Reshaping an antibody Fv against a PhiH1 repressor-like protein

The target is a PhiH1 repressor-like protein from Halobacteria, and the sequence used here may be one domain of it.

Target sequence: MDESTTDASDEPAAETESENEAEQETDAEWMDPADKPILEFLQSEDAFEPSQLDEAGLCPGNFGAYRCRELTKYGLLNNPMTGVYEVSERGEQYLDGELDPSELEPDE

Starting Fv: VH: QITLKESGPTLVKPTQTLTLTCTVSGFSLTSYLVNWIRQPPGKALEWLGVISSSGNTIYNAAFMSRLTITKDNSKNQVVLTMNNMDPVDTATYYCARAEDRPGVYQFDYWGQGTLVTVSS VL: DIQMTQSPSSLSASVGDRVTITCKASQDIFDALAWYQQKPGKAPKLLIYDASTRHTGVPDRFSGSGYGTDFTFTISSLQPEDIATYFCQQNLLSPLTFGQGTKLEIK

The site on the target has a helical part (G61, N62, F63, A65, Y66, R69, E70, T72 and K73) and a loop part (N79 through G83, plus D107 and E108). Binder residues are marked HC for heavy chain or LC for light chain, and numbering runs sequentially along each chain instead of following an antibody scheme. All structures and binding effects described here are computed, not measured. Each step changes the running best, and only a variant predicted to improve on it is carried forward.

1. HC D108A is predicted to be highly favorable for binding, and it becomes the running best. Neither side chain at this CDR-H3 position makes steady contact with the target. Elsewhere, HC S52 settles against target M81, while HC P102 leaves target T72. These shifts do not readily explain so large a gain, which may come indirectly from a change in loop shape or charge.

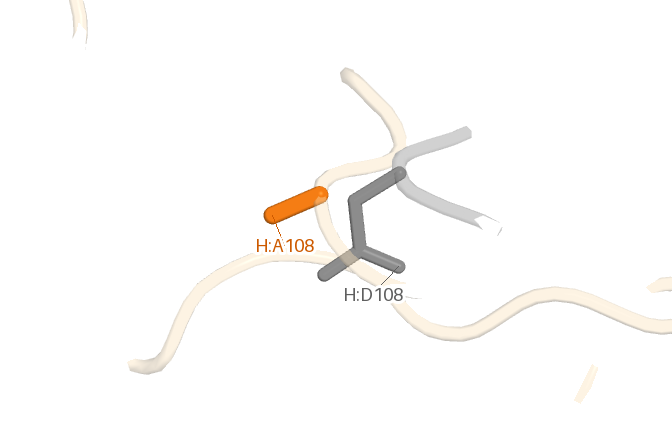
HC D108A, with the old side chain in gray and the new one in orange; target residues, blue in close-ups, are too distant to appear here. Throughout, dashed lines are the polar contacts of just the one model drawn; some don't hold up in repeat predictions, and the text doesn't count them.

2. The LC L96W variant is modelled to engage the target less strongly than the running best does. In CDR-L3, leucine only grazes target T82, whereas tryptophan rests against it. More contact need not mean a better fit: the large ring probably crowds this spot, and leucine stays.

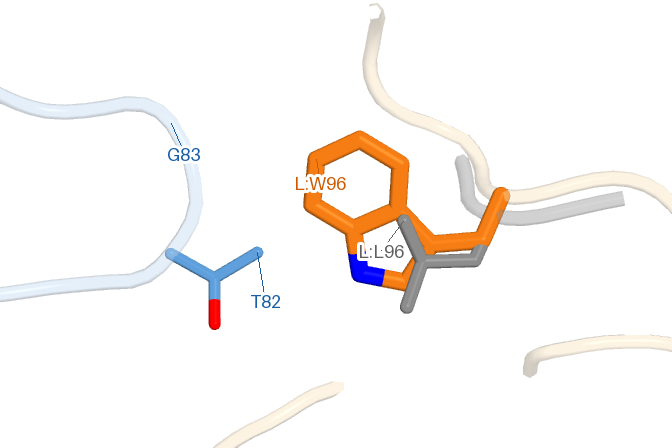
LC L96W beside target T82 and G83.

3. In the model, LC L93Y makes the binder less sticky toward the target. This CDR-L3 leucine lies against target N62 and A65, and tyrosine keeps both while reaching G61. An aliphatic side chain may suit this part of the helix better than a long, rigid ring does. The substitution is dropped.

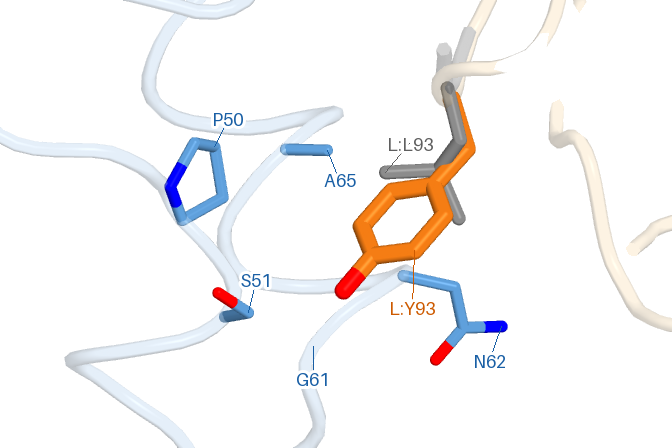
LC L93Y with target P50, S51, G61, N62 and A65.

4. HC L33P + HC I58L + HC A98F + HC G103A is expected to come out about level with the running best, so the set is not kept. HC A103 turns glycine's faint contacts into packing against target R69, T72 and N79, with backbone hydrogen bonds to R69 and N79. HC L58 adds target T82 to its M81 contact, HC F98 brushes T82, and HC P102 regains target T72. However, HC P33 gives up leucine's hold on target M81 and only skims P80. Gains and losses may cancel.

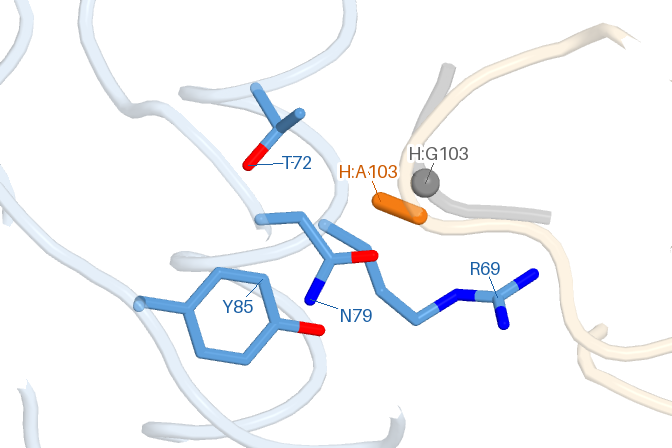
HC G103A with target R69, T72, N79 and Y85.

5. For HC L33R + HC G103R + LC F30M + LC D50T, the computed call is far worse. The variant cannot be placed reliably on the target, so only the old contacts offer clues. In the running best, HC L33 meets target M81, LC F30 covers target N62, F63 and Y66, and LC D50 forms salt bridges with target R69 and K73. Removing that acid while adding arginine near R69 could be costly, but no single substitution can be blamed.

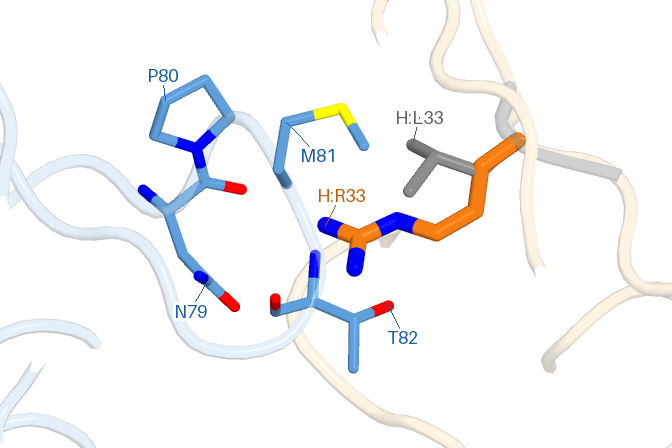
HC L33R, with the variant laid onto the earlier design's pose, near target N79, P80, M81 and T82.

6. HC I58G has a favorable predicted effect and is carried forward. The CDR-H2 isoleucine presses against target M81, which glycine hardly reaches. Less contact does not by itself explain an improvement. One possibility is that isoleucine, which branches next to the backbone, sits awkwardly against this target loop.

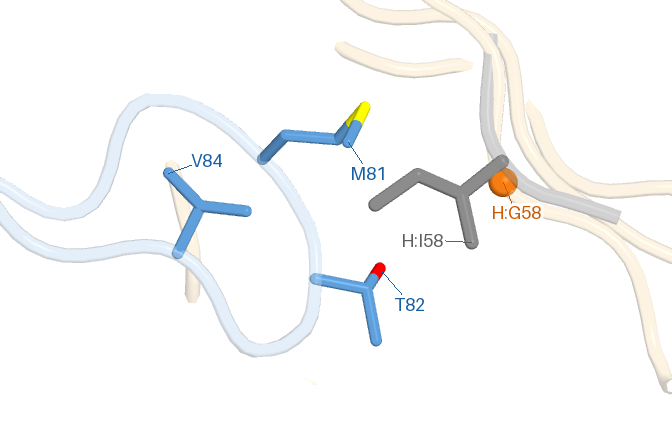
HC I58G beside target M81, T82 and V84.

7. The LC F30M variant is predicted to bind far less strongly than the running best. Methionine in CDR-L1 touches the same target residues as phenylalanine, namely N62, F63 and Y66, although HC Y105 loses its hydrogen bond to the backbone of target G83. A flat ring probably complements the target's aromatic patch in a way that a flexible chain cannot, and phenylalanine stays.

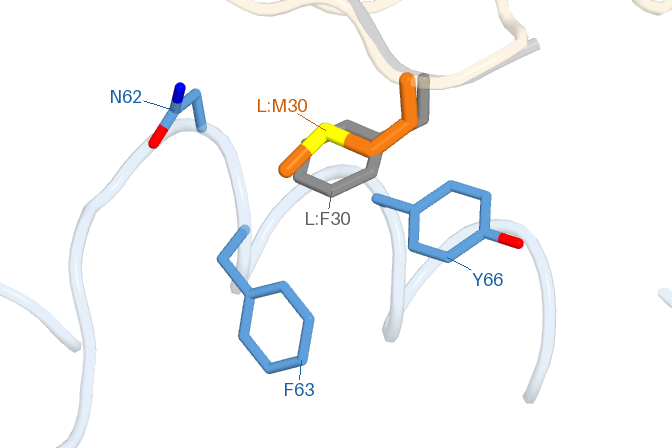
LC F30M against target N62, F63 and Y66.

8. HC S52R leaves the modelled binder much less sticky and is discarded. The CDR-H2 serine sits against target M81, while arginine lies against T82 instead. HC Y105 also loses its hydrogen bonds to target N79 and the G83 backbone. The long side chain seems to disturb how the whole target loop is seated.

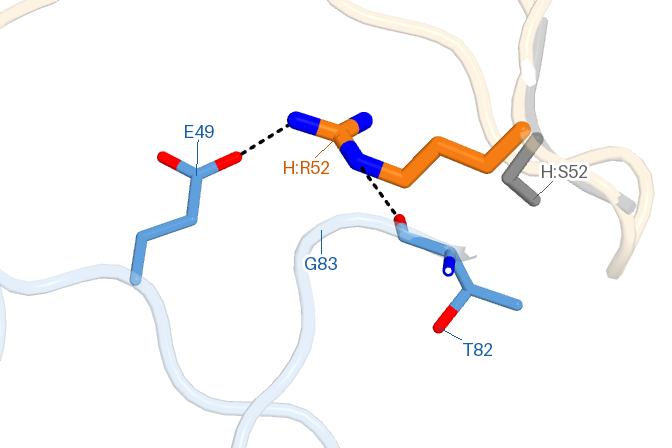
HC S52R, with the old binder laid onto the new pose, near target E49, T82 and G83.

9. HC L33V + HC G103R + LC D50N + LC S94K is expected to fall far behind the running best. No dependable bound arrangement emerges. Asparagine lacks the charge that pairs LC D50 with target R69 and K73, and valine shortens the side chain that meets target M81. Long cations also replace small residues beside target N79 and T82. As in step 5, HC G103R accompanies the loss of LC D50, so their effects cannot be separated.

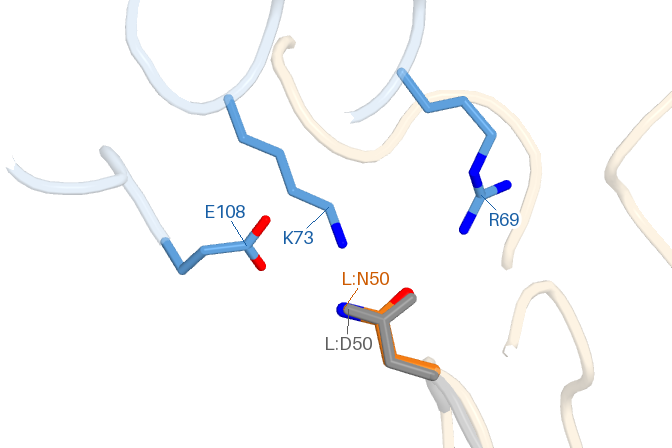
LC D50N, with the variant laid onto the earlier design's pose, near target R69, K73 and E108.

10. The predicted verdict on LC N91R is far worse. The CDR-L3 asparagine hydrogen-bonds to target R69 through both backbone and side chain. Arginine loses those bonds and puts a positive charge beside another, which is the likely cause of the drop. A new salt bridge from LC D31 to target R69 does not rescue the variant.

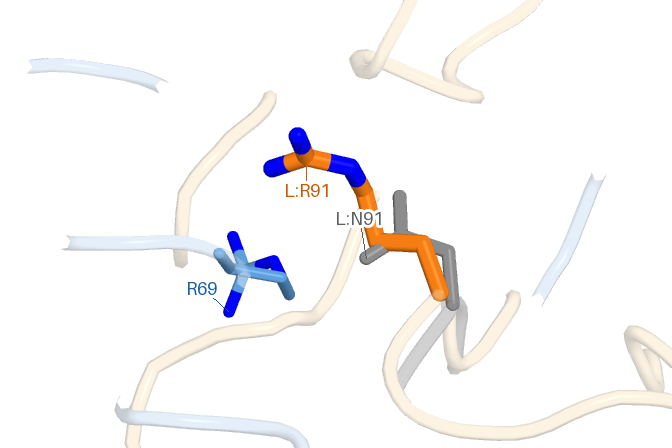
LC N91R next to target R69.

11. HC G58M has essentially no effect on computed binding, so glycine stays. Methionine lies against target M81 and T82, where glycine makes only a glancing contact with M81. The position evidently has room for a long side chain, which suggests that isoleucine's drawback in step 6 is shape more than size.

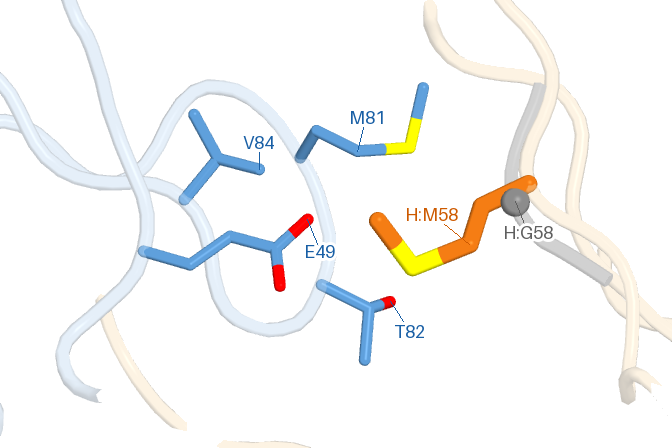
HC G58M with target E49, M81, T82 and V84.

12. The HC V50I + HC Y105F + LC F30N + LC S94R variant is modelled to engage the target much more weakly than the running best. Its position on the target is uncertain. Phenylalanine lacks the hydroxyl of HC Y105, a residue that hydrogen-bonds to target N79 and G83, and the HC V50 and LC S94 replacements add bulk near target M81 and T82. Losing the LC F30 ring is a plausible contributor, given step 7, but is not isolated here.

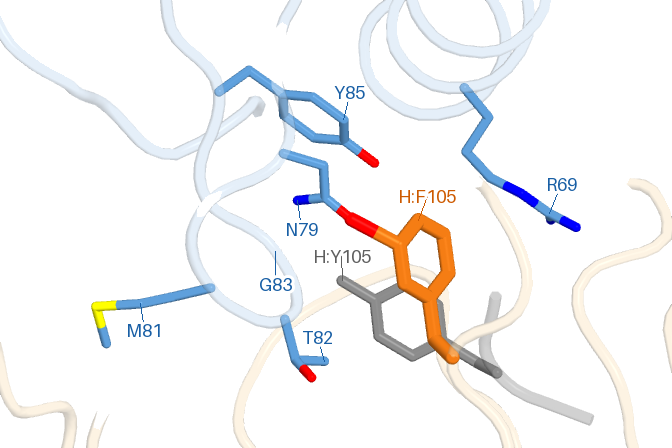
HC Y105F among target R69, N79, M81, T82, G83 and Y85.

13. On its own, HC G103A makes the binder neither more nor less sticky in the prediction, and it is not kept. The CDR-H3 glycine just brushes target N79, and alanine holds no steady contact. The contacts that alanine makes in step 4 may therefore depend on the other residues in that variant.

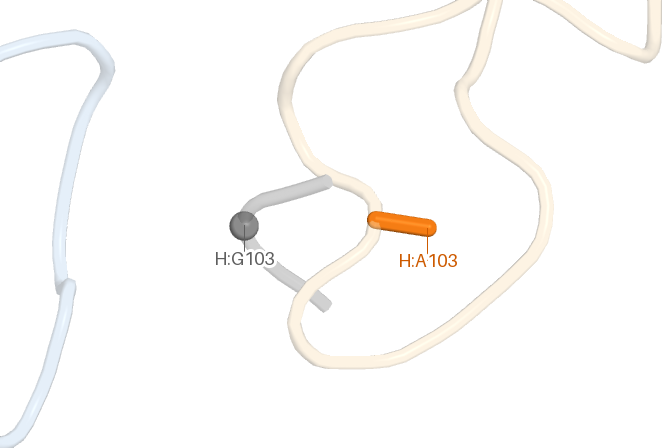
HC G103A, with the old binder laid onto the new pose and no target residue near enough to draw.

14. LC L93Y, now in a binder carrying HC G58, is expected to finish far behind the running best. Tyrosine again reaches target G61 and keeps A65, but this time it loses leucine's contact with N62. That loss may account for the heavier penalty than in step 3. Both backgrounds favor leucine.

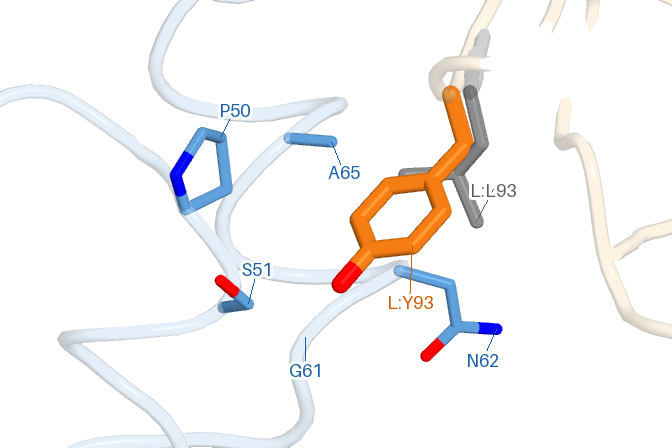
LC L93Y near target P50, S51, G61, N62 and A65.

15. For HC L33N + HC Y105H + LC S52T + LC N91D, the computed call is better, and all four join the running best. LC D91 keeps the backbone hydrogen bond to target R69 and replaces asparagine's side-chain bond with a salt bridge. In CDR-H1, HC N33 trades packing against target M81 for a hydrogen bond to the P80 backbone. HC H105 still bonds to target N79 and rests on T82, though it loses the bond to G83. LC position 52 has no steady contact before or after. The new charge pair is an appealing explanation because it mirrors step 10, but the credit belongs to the set.

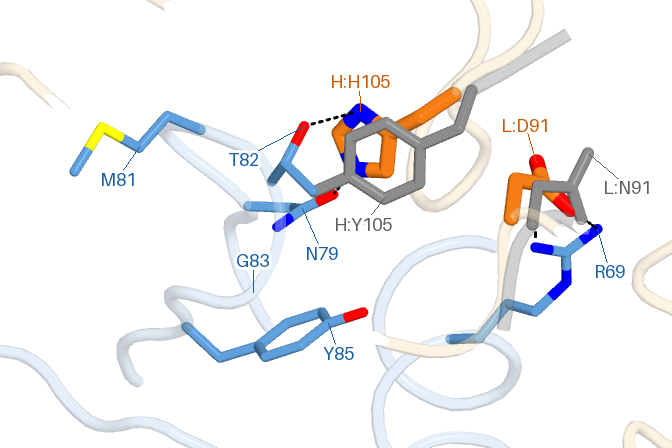
HC Y105H + LC N91D with target R69, N79, M81, T82, G83 and Y85.

16. HC E99I is predicted to be favorable and is carried forward. Neither residue at this CDR-H3 position holds a steady target contact. Meanwhile, HC S52 and HC N56 come away from target M81, and LC L93 from target N62. The contacts do not explain the gain. As in step 1, an acid leaves CDR-H3, which might alter the loop's shape or ease repulsion from a target that is acidic overall.

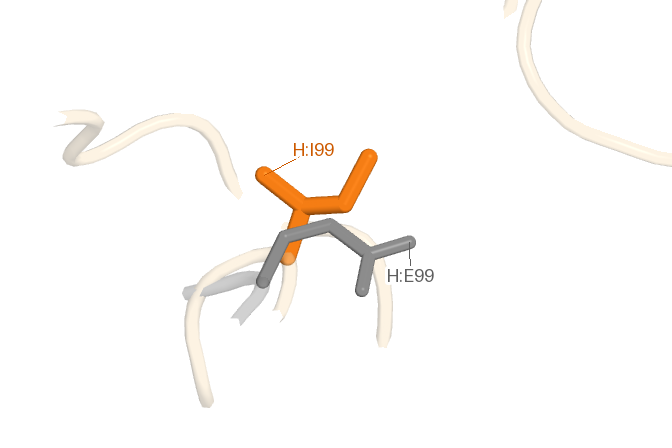
HC E99I, with no target residue close enough to be shown.

17. The HC Q106A variant is modelled to bind about as strongly as the running best, so glutamine stays. Alanine gives up a marginal CDR-H3 contact with target R69, while HC S52 returns to target M81 and LC L93 to target N62. The glutamine side chain appears to contribute little.

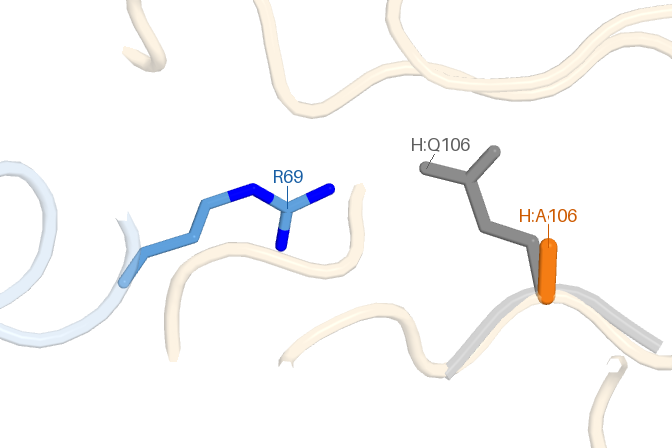
HC Q106A near target R69.

18. In the prediction, LC L92F renders the binder less sticky, and it is dropped. Both side chains at this CDR-L3 position lie against target N62, A65 and Y66. With phenylalanine, LC D31 gains salt bridges to target R69 and K73, but LC D28 loses its backbone hydrogen bond to target N62, LC F30 leaves that same residue, and HC W47 leaves target T82. The larger ring probably shifts the binder enough to loosen other contacts.

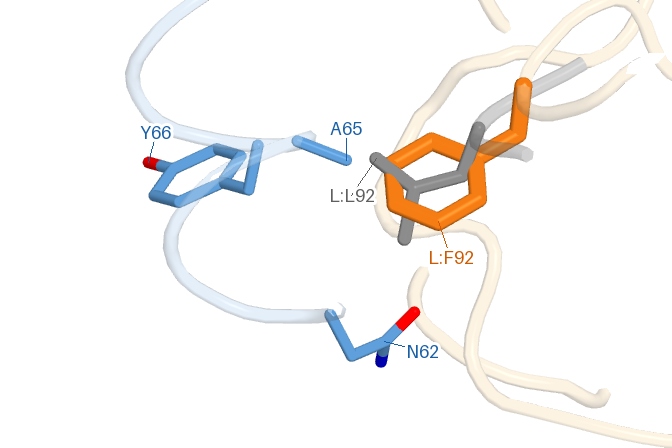
LC L92F against target N62, A65 and Y66.

The best design overall comes from step 16 and is predicted to be far better than the start, with a confidently modelled interface. It carries HC L33N + HC I58G + HC E99I + HC Y105H + HC D108A + LC S52T + LC N91D.

Final Fv: VH: QITLKESGPTLVKPTQTLTLTCTVSGFSLTSYNVNWIRQPPGKALEWLGVISSSGNTGYNAAFMSRLTITKDNSKNQVVLTMNNMDPVDTATYYCARAIDRPGVHQFAYWGQGTLVTVSS VL: DIQMTQSPSSLSASVGDRVTITCKASQDIFDALAWYQQKPGKAPKLLIYDATTRHTGVPDRFSGSGYGTDFTFTISSLQPEDIATYFCQQDLLSPLTFGQGTKLEIK

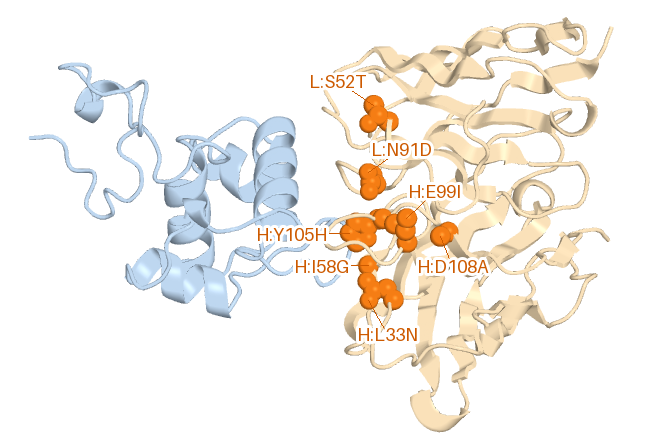
The whole final complex, with the target in pale blue, the binder in pale orange and the side chains that differ from the start as orange spheres.

Along the target's helical face, the predictions favor an aromatic ring at LC 30 against target N62, F63 and Y66, with leucines at LC 92 and LC 93 around target A65. They also favor designs with acids facing the basic patch: LC D50 pairs with target R69 and K73, and LC D91 with R69, although neither acid is tested alone.

At the target's N79 to G83 loop, the favored design combines hydrogen bonds with modest packing. HC N33 bonds to the target P80 backbone and HC H105 to target N79. HC V50 meets target M81, while HC W47, LC S94 and LC L96 gather around target T82. At the target's acidic end, HC R101 forms a salt bridge with E108, and HC P102 rests against D107. Glycine or methionine serves at HC 58, and nonpolar residues are preferred to acids at HC 99 and HC 108, even without direct contact.

The predictions argue against arginine at LC 91 or HC 52, against removing the LC 30 ring, and against aromatic replacements for the leucines at LC 92, LC 93 and LC 96. On this target, they favor matching local charge and shape over simply adding contact.